Side-chain choices in a nanobody directed at small nuclear ribonucleoprotein E

A binder that covers hydrophobic side chains must also accommodate the charged and polar groups lying among them. The site considered here, on small nuclear ribonucleoprotein E from Agaricomycotina, posed that problem across a helix, neighbouring strands and loops, where aliphatic and aromatic residues lay close to two acidic side chains and an arginine. The binder was a nanobody of 117 residues.

Target sequence: MSGRKVMVQPINIIFSHLQKHNRVAIWLYDNNDFRIEAYIIGFDEFMNVVLDDAEEVYDCGAKPGKEVPPRRELGRILLKGDNITLIQPVTA

Starting nanobody sequence: QVQLQESGGGLVQPGGSLRLSCAASGSDISGYQVGWYRQAPGKQREPVAISLSISNTYYAEPVKGRFTISRDNAQNKVYLQMNSLKPEDTAVYYCWLFNIQRAEHSWGQGTQVTVSS

In silico complex, binder last:
């Protein structure tokens, strides 16, 4: 059991998403302007993840009077685990 | 660059066991995440077991308790021990290496496992 962060099952959740090949939403540390939506295709024991078909999605940062930018395609990216706050499936 | 050769597949009756081996050459597997994927006819390739390190392993739910991944970094080999085999385990099994820093997969040629009475 990891004692460094109170993340009781983060790696098992990442493996589940890789196994199911479901699209995930990833929320970044100290960033309320956008999330990443992607497929997880690989990871390591430090929770670094490789994402495929990744997009930056801006609708979560929408503010009154401001237009929401279109999604930005990122392709395949490596995301460092210490920047990740939350991983959840896109639309159940 | 890294080359993978699977062996150990075959035809086995339900309840039986097989041990798959994967010999790697061209690079030291100690720097890779390693694993086994499988692909049944008409289905997408799916992970079966992944080893992030010698003591850090993860299994797909249908195979937990029945399959065991192991690695021998000194001999540059990855293994999959498959016990209590079921017809739904029938698939081509692929050895998989992943270099997370380069976002690169390496795949073997696959070995057929058929579980049938």
């Amino acid at each position: 059991m990891s004692g460094r962060k109170v993340m009781v099952q983060p790696i098992n959740i990442i493996f589940s998403h890789l196994q199911k090949h479901n699209r995930v939403a990833i929320w970044l540390y100290d960033n309320n302007d956008f999330r990443i939506e992607a497929y997880i295709i690989g990871f390591d024991e430090f929770m670094n993840v490789v994402l495929d078909d990744a997009e930056e999605v801006y609708d979560c940062g929408a503010k009154p009077g401001k237009e929401v930018p279109p999604r930005r395609e990122l392709g395949r990216i490596l995301l460092k685990g210490d920047n990740i706050t939350l991983i959840q499936p896109v639309t159940a | 660059q890294v080359q993978l050769q699977e062996s150990g597949g075959g035809l086995v009756q339900p309840g039986g066991s097989l041990r798959l081996s994967c010999a790697a050459s061209g690079s030291d597997i100690s720097g890779y995440q390693v694993g086994w994927y499988r692909q049944a006819p008409g289905k997408q390739r799916e992970p079966v077991a992944i080893s992030l390190s010698i003591s850090n392993t993860y299994y797909a739910e249908p195979v937990k308790g029945r399959f065991t991944i192991s690695r021998d970094n000194a001999q540059n080999k990855v293994y999959l021990q498959m016990n209590s085999l079921k017809p739904e385990d029938t698939a081509v099994y692929y050895c998989w290496l992943f270099n997370i820093q380069r976002a690169e997969h390496s795949w073997g040629q696959g070995t057929q496992v058929t579980v049938s009475s």

Nothing was measured in the laboratory: all structures were predicted, and each effect was judged from the model's score for the interface. Residues are numbered sequentially along each chain, not by an antibody scheme. Each variant was made from, and compared with, the best design so far, termed the baseline. All changes were in the nanobody.

The first variant combined Q33T in CDR1 with Q101L and H105E in CDR3, and was predicted to strengthen binding. Gln33 had rested against the target's Asp44, whereas Thr33 formed a hydrogen bond to the backbone of the target's Phe43. Position 101 made no stable contact in either form, and Glu105 only grazed the target's Ile41, against which His105 had packed. The hydrogen bond was a plausible source of the gain, but no single change could be credited. All three were carried forward.

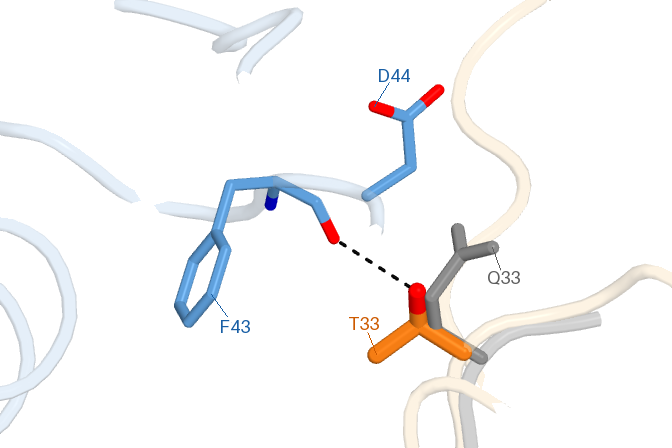
Q33T beside target Phe43 and Asp44, with the old side chain in gray, the new one in orange and target residues in blue. Dashes in these pictures mark polar contacts in a single prediction; only those that persist from model to model count as bonds in the text.

L52R, in CDR2, gave a far poorer predicted binder. Leu52 had lain against the target's Ile11, Phe43, Asp44 and Glu45, and with arginine the model could not place the nanobody reliably. The nearby acids might have seemed to invite a positive charge, but the result suggested that compact, nonpolar packing mattered more.

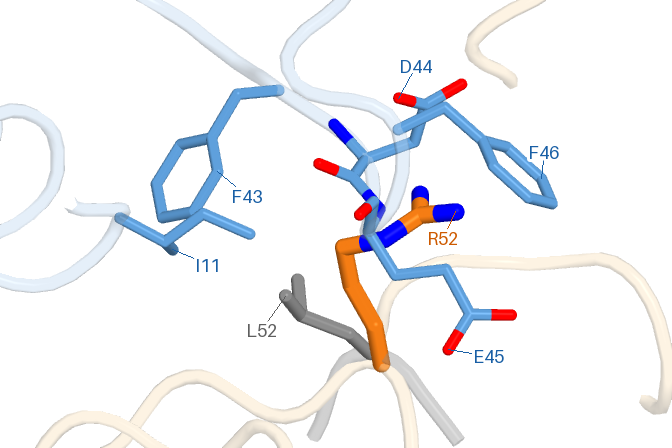
L52R, laid onto the baseline pose, with target Ile11, Phe43, Asp44, Glu45 and Phe46.

S53N, at the adjacent position, left the score essentially unchanged. Ser53 had scarcely reached the target's Glu45, while Asn53 formed a hydrogen bond to it. Such a bond may do little more than replace one to water, and serine was retained.

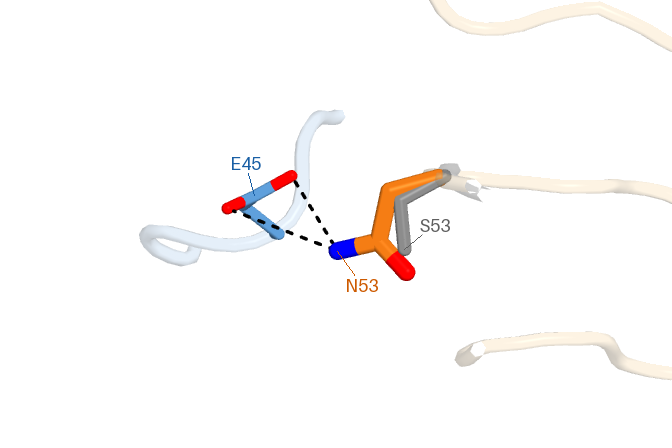
S53N and target Glu45.

The CDR3 change I100L was inferior by the score. Ile100 had packed against the target's Phe43, Asn48, Val49, Val50 and Leu78. Leucine kept most of these partners but exchanged Val49 for Asp44, and the nanobody's Leu52 lost touch with the target's Ile11. Since the two residues are isomers, shape was the likely cause: isoleucine branches at the β-carbon, and leucine one atom further out.

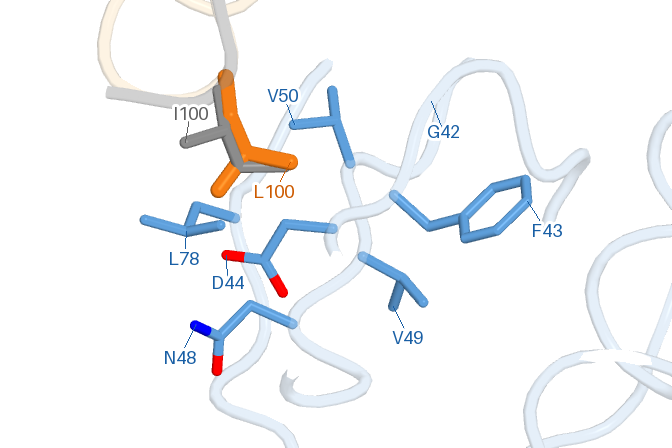
I100L among target Gly42, Phe43, Asp44, Asn48, Val49, Val50 and Leu78.

L52F was predicted to weaken binding greatly. The leucine's contacts with target Ile11 and Phe43 to Glu45 gave way to an uncertain binding arrangement. Hydrophobicity alone was evidently insufficient, perhaps because a rigid ring did not fit the space.

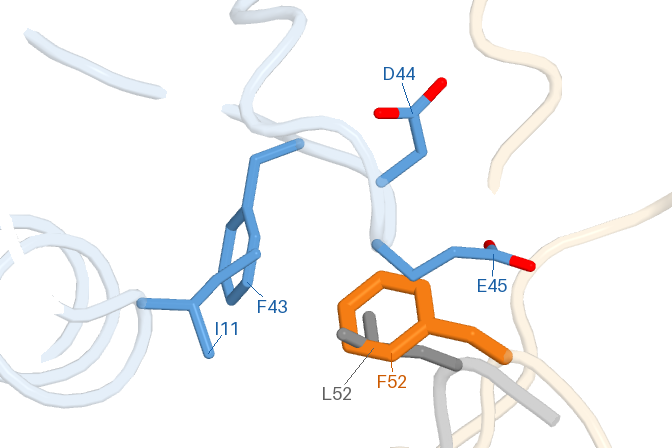
L52F with target Ile11, Phe43, Asp44 and Glu45.

With L52Q, the score again fell far below the baseline, and no dependable model of the complex emerged. Glutamine is uncharged and near leucine in size, so its polar amide was probably a poor substitute for the methyl groups beside the target's Ile11 and Phe43.

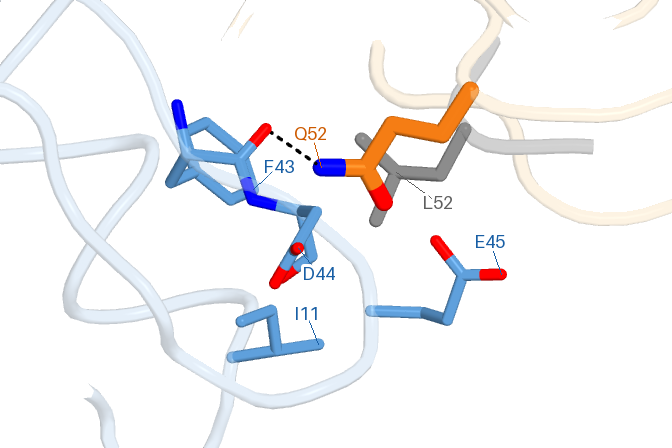
L52Q with target Ile11, Phe43, Asp44 and Glu45.

Y58W, also in CDR2, produced a much poorer predicted binder. Tyr58 had packed against Ile11, Asn12 and Phe15 of the target helix, but the tryptophan variant had no well-defined position on the target. The larger indole may have been too bulky for this surface.

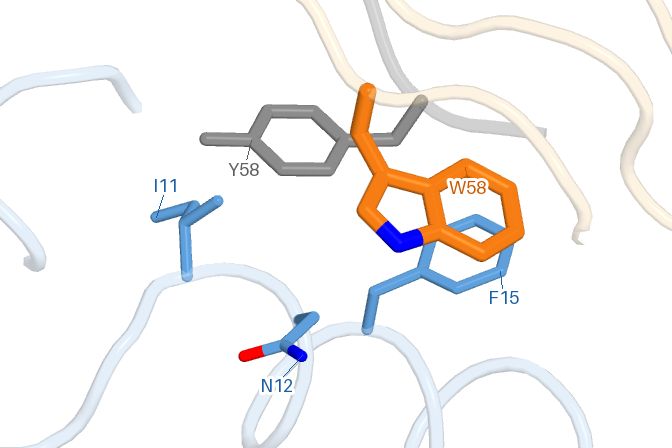
Y58W beside target Ile11, Asn12 and Phe15.

Y58I proved superior by the score and became the baseline. Isoleucine kept the contacts with the target's Ile11 and Phe15, gave up the polar Asn12 and reached Phe43, while the nanobody's framework residue Pro47 gained contact with Phe15. Taken with the tryptophan result, this suggested that a compact aliphatic group fitted these hydrophobic residues better than an aromatic ring.

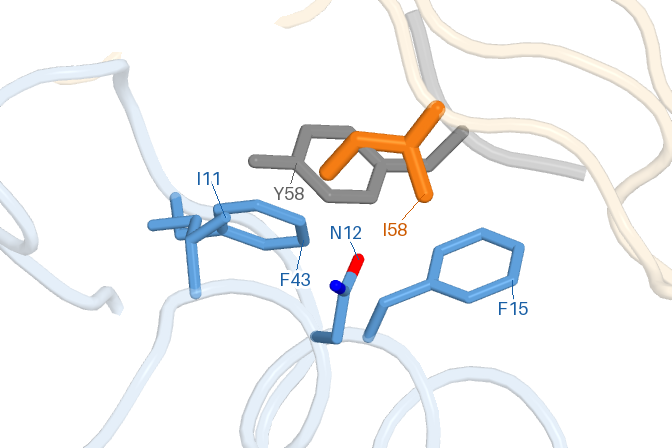
Y58I with target Ile11, Asn12, Phe15 and Phe43.

I100V made no appreciable difference to predicted binding. In this baseline Ile100 touched the target's Phe43, Val50 and Leu78, whereas valine touched Phe43, Asp44 and Asn48. Valine shares the β-branch that leucine lacks, which may explain why it was tolerated despite the altered contacts. Isoleucine stayed in place.

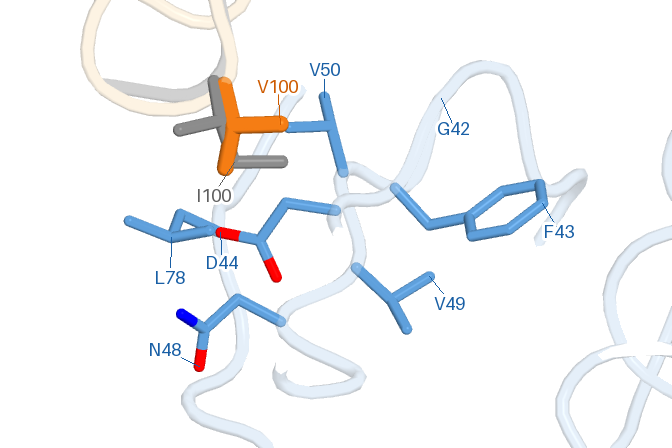
I100V among target Gly42, Phe43, Asp44, Asn48, Val49, Val50 and Leu78.

Together, T33A, L52I and I100L were markedly inferior by the score. The baseline had a hydrogen bond from Thr33 to the target backbone and packing from Leu52 and Ile100 around the target's Phe43, but the variant could not be positioned with confidence. Alanine lacked the hydroxyl for that bond, isoleucine moved the branch point at position 52, and I100L had already been unfavourable alone. Their shares of the loss could not be separated.

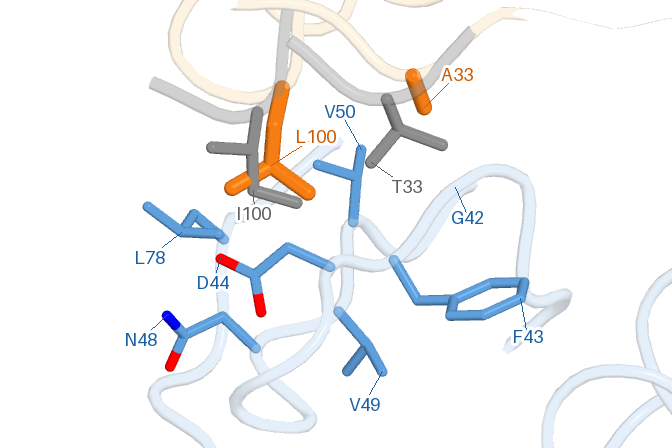
I100L and T33A with target Gly42, Phe43, Asp44, Asn48, Val49, Val50 and Leu78.

F98L, in CDR3, yielded a better predicted binder and was carried forward. Phe98 had covered the target's Ile41, Gly42 and Val50, and leucine kept the latter two while exchanging Ile41 for Phe43. In addition, the nanobody's Trp96 now met Gly42, and its Ile100 met Asp44. Glycine leaves a strand's backbone exposed, and the smaller leucine may have let CDR3 settle more closely onto it.

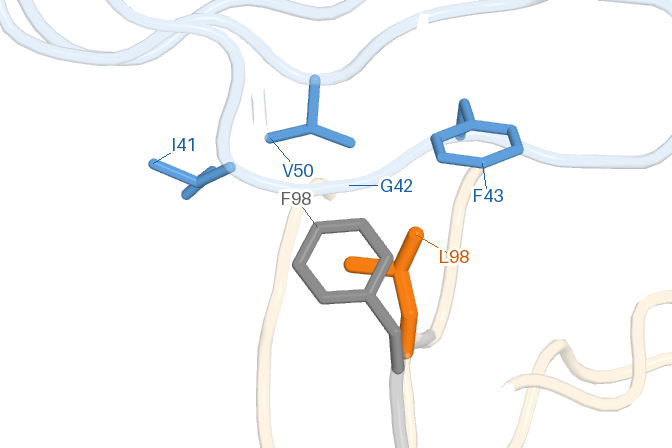
F98L with target Ile41, Gly42, Phe43 and Val50.

L52N was predicted to weaken binding severely. Asparagine still packed against the target's Phe43, Asp44 and Glu45, but it missed Ile11, and the nanobody's Leu98 lost Phe43. These differences seemed modest for so large a fall. Asparagine resembles leucine in outline, so the cost probably lay in placing a polar amide where a hydrocarbon had been.

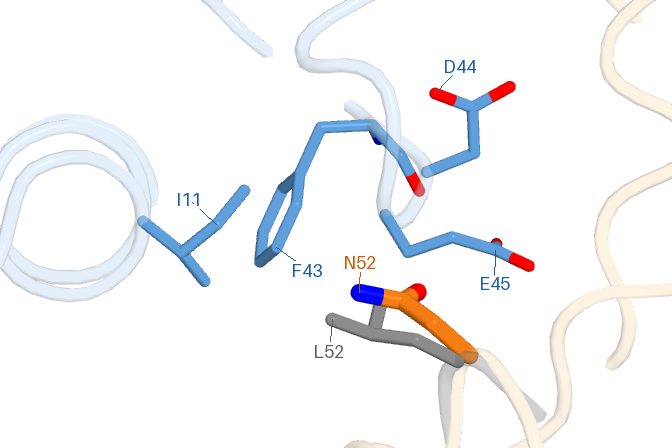
L52N with target Ile11, Phe43, Asp44 and Glu45.

The CDR1 change D28P was neutral by the score and was not adopted. Neither residue made a lasting contact with the target, consistent with a position where both losing a charge and restricting the backbone mattered little.

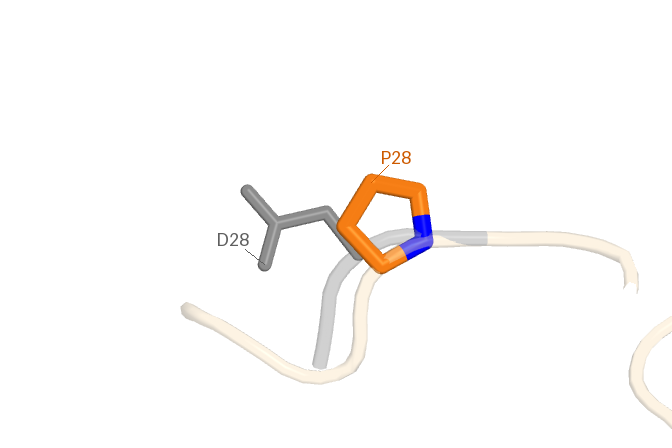
D28P, with no target residue close enough to be drawn.

A poorer predicted binder resulted from T33L. Leucine packed against the target's Phe43 and Asp44 but could not make threonine's hydrogen bond to the backbone. The nanobody's Ile50 and Leu98 also lost Phe43, and its Trp96 lost Gly42. The small polar residue thus appeared both to satisfy a backbone group and to leave room for its neighbours.

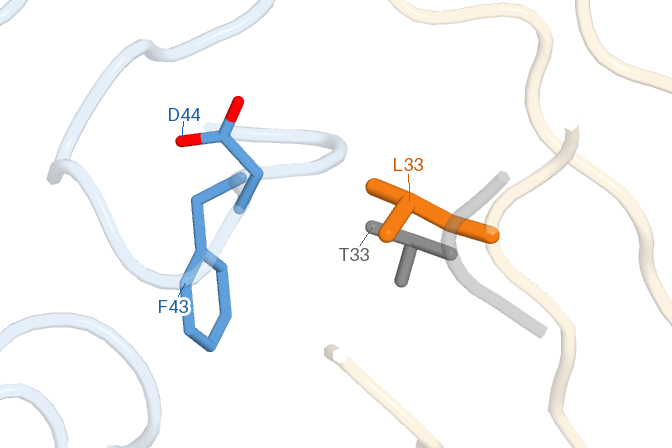
T33L beside target Phe43 and Asp44.

The combination of L98F, I100L and A103Y, all in CDR3, was inferior by the score. Phe98 returned to the target's Ile41 at the expense of Phe43, the nanobody's Trp96 lost Gly42, and Leu100 had the same partners as Ile100. Tyr103 preserved alanine's packing on the target's Val50 and Arg76 and its backbone hydrogen bond to Arg76, and added Leu78. Because the residues introduced at 98 and 100 had each been the less favoured choice before, the tyrosine's own effect remained unknown.

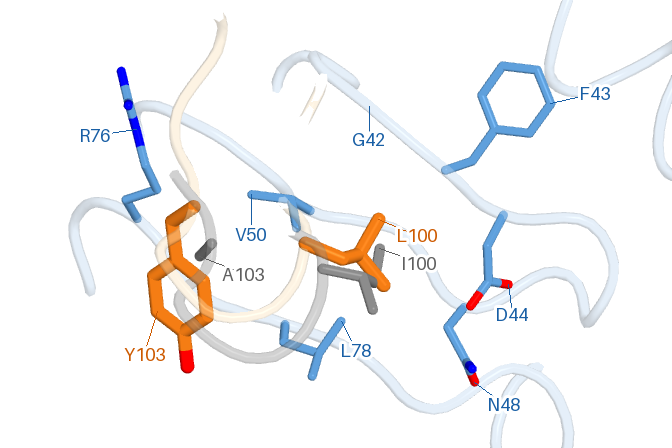
I100L and A103Y with target Gly42, Phe43, Asp44, Asn48, Val50, Arg76 and Leu78.

I50L, I100Y and E104D were jointly predicted to weaken binding. In CDR2, Leu50 kept isoleucine's contacts with the target's Phe15 and Phe43. Tyr100, however, retained only Leu78, losing the target's Phe43, Asp44, Asn48 and Val50. Asp104 lacked the glutamate's marginal contact with the target's Arg76, and the nanobody's Ala103 lost Val50. A poor fit of the tyrosine ring was the likeliest explanation, although it was not tested alone.

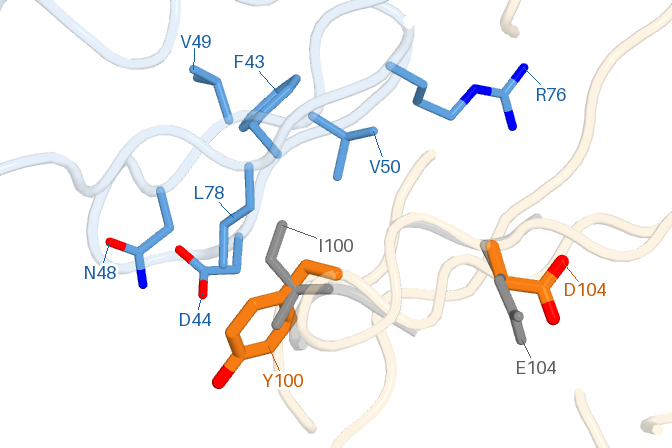
I100Y and E104D with target Phe43, Asp44, Asn48, Val49, Val50, Arg76 and Leu78.

L98A scored below the baseline. Alanine made no persistent contact where leucine had covered the target's Gly42, Phe43 and Val50. The nanobody's Ile100 gained Gly42 but lost Leu78, and a new hydrogen bond from its Asn56 to the target's Glu45 did not offset the loss. Position 98 therefore seemed to prefer an intermediate size, with leucine ahead of both phenylalanine and alanine.

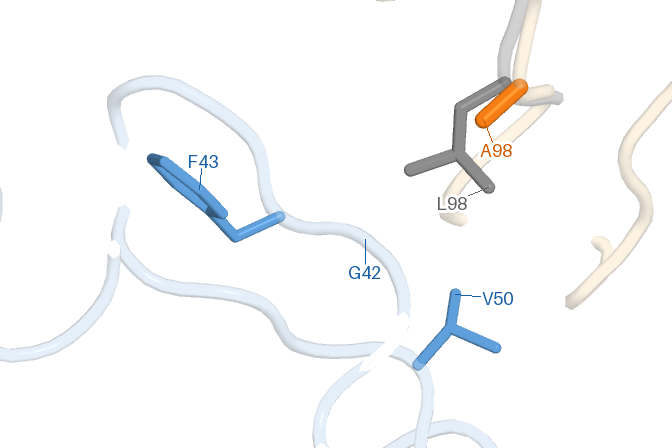
L98A with target Gly42, Phe43 and Val50.

L52K was far inferior by the score. In place of leucine's packing on target Ile11 and Phe43 to Glu45, the model found no convincing arrangement of the two proteins. As with arginine, a long cationic side chain apparently could not replace the branched hydrocarbon, despite the neighbouring acids.

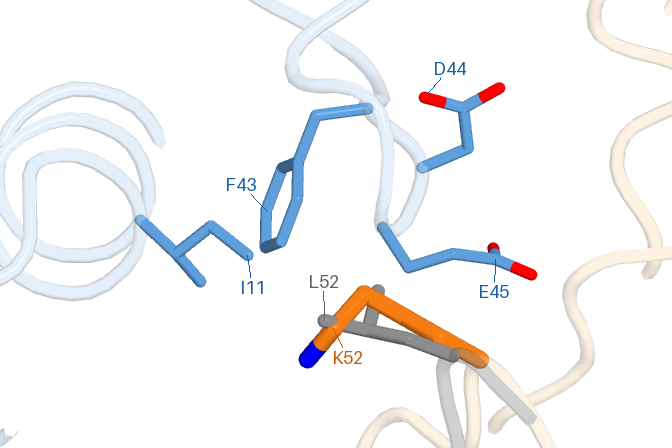
L52K with target Ile11, Phe43, Asp44 and Glu45.

I100V, now made with Leu98 present, left predicted binding about level and was not kept. Valine retained the target's Phe43, Asp44, Asn48 and Val50 but fell short of Leu78, and the nanobody's Ile50 lost Phe43. Its tolerance in two backgrounds supported the inference that β-branching mattered more here than the extra carbon.

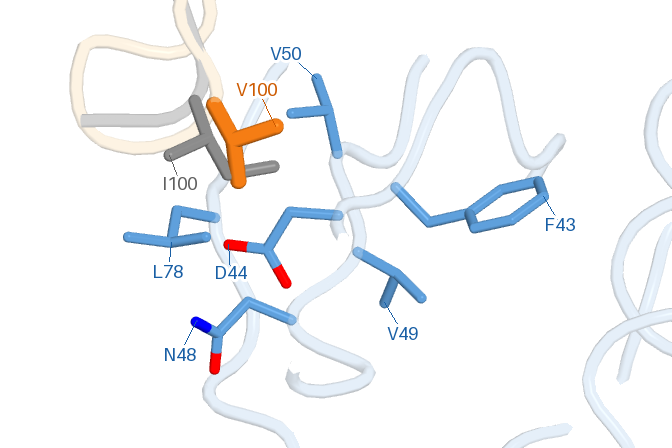
I100V among target Phe43, Asp44, Asn48, Val49, Val50 and Leu78.

The best design overall carried Q33T, Y58I, F98L, Q101L and H105E. It was a far better predicted binder than the starting nanobody, although its modelled interface was only moderately confident.

Final nanobody sequence: QVQLQESGGGLVQPGGSLRLSCAASGSDISGYTVGWYRQAPGKQREPVAISLSISNTIYAEPVKGRFTISRDNAQNKVYLQMNSLKPEDTAVYYCWLLNILRAEESWGQGTQVTVSS

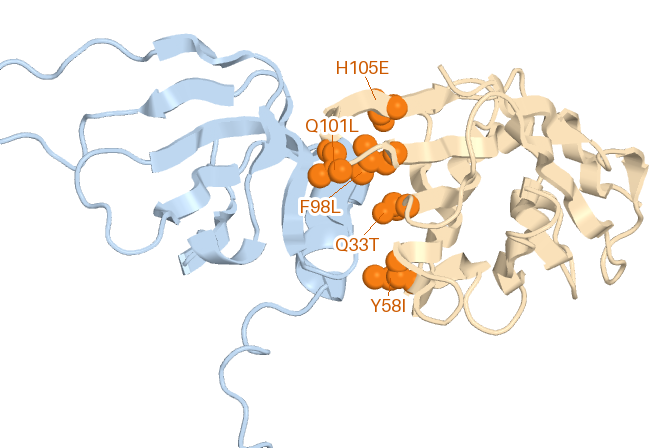
The whole final complex, with the target in pale blue, the nanobody in pale orange and side chains that differ from the start as orange spheres.

Overall, the predictions favoured compact aliphatic side chains gathered around the target's Phe43. In CDR2 they favoured leucine at position 52, against the target's Ile11 and Phe43 to Glu45, and isoleucine at 58, against Ile11 and Phe15. In CDR3 they favoured leucine at 98, over the target's Gly42, Phe43 and Val50, and a β-branched isoleucine or valine at 100. Threonine at 33 supplied a hydrogen bond to the target backbone. The nanobody's Pro47, Ile50 and Ala60 also covered the target's Phe15, its Trp96 lay on Gly42, and its Ala103 made a backbone hydrogen bond to Arg76, although none was varied alone.

The predictions argued most strongly against charged, amide or aromatic replacements at 52 and tryptophan at 58, and also against leucine at 33 or 100 and alanine or phenylalanine at 98. New hydrogen bonds to the target's Glu45 came with no predicted gain. What they favoured at this site was a close match of side-chain size and branching to the hydrophobic surface, with a small polar residue where the target's backbone offered a partner.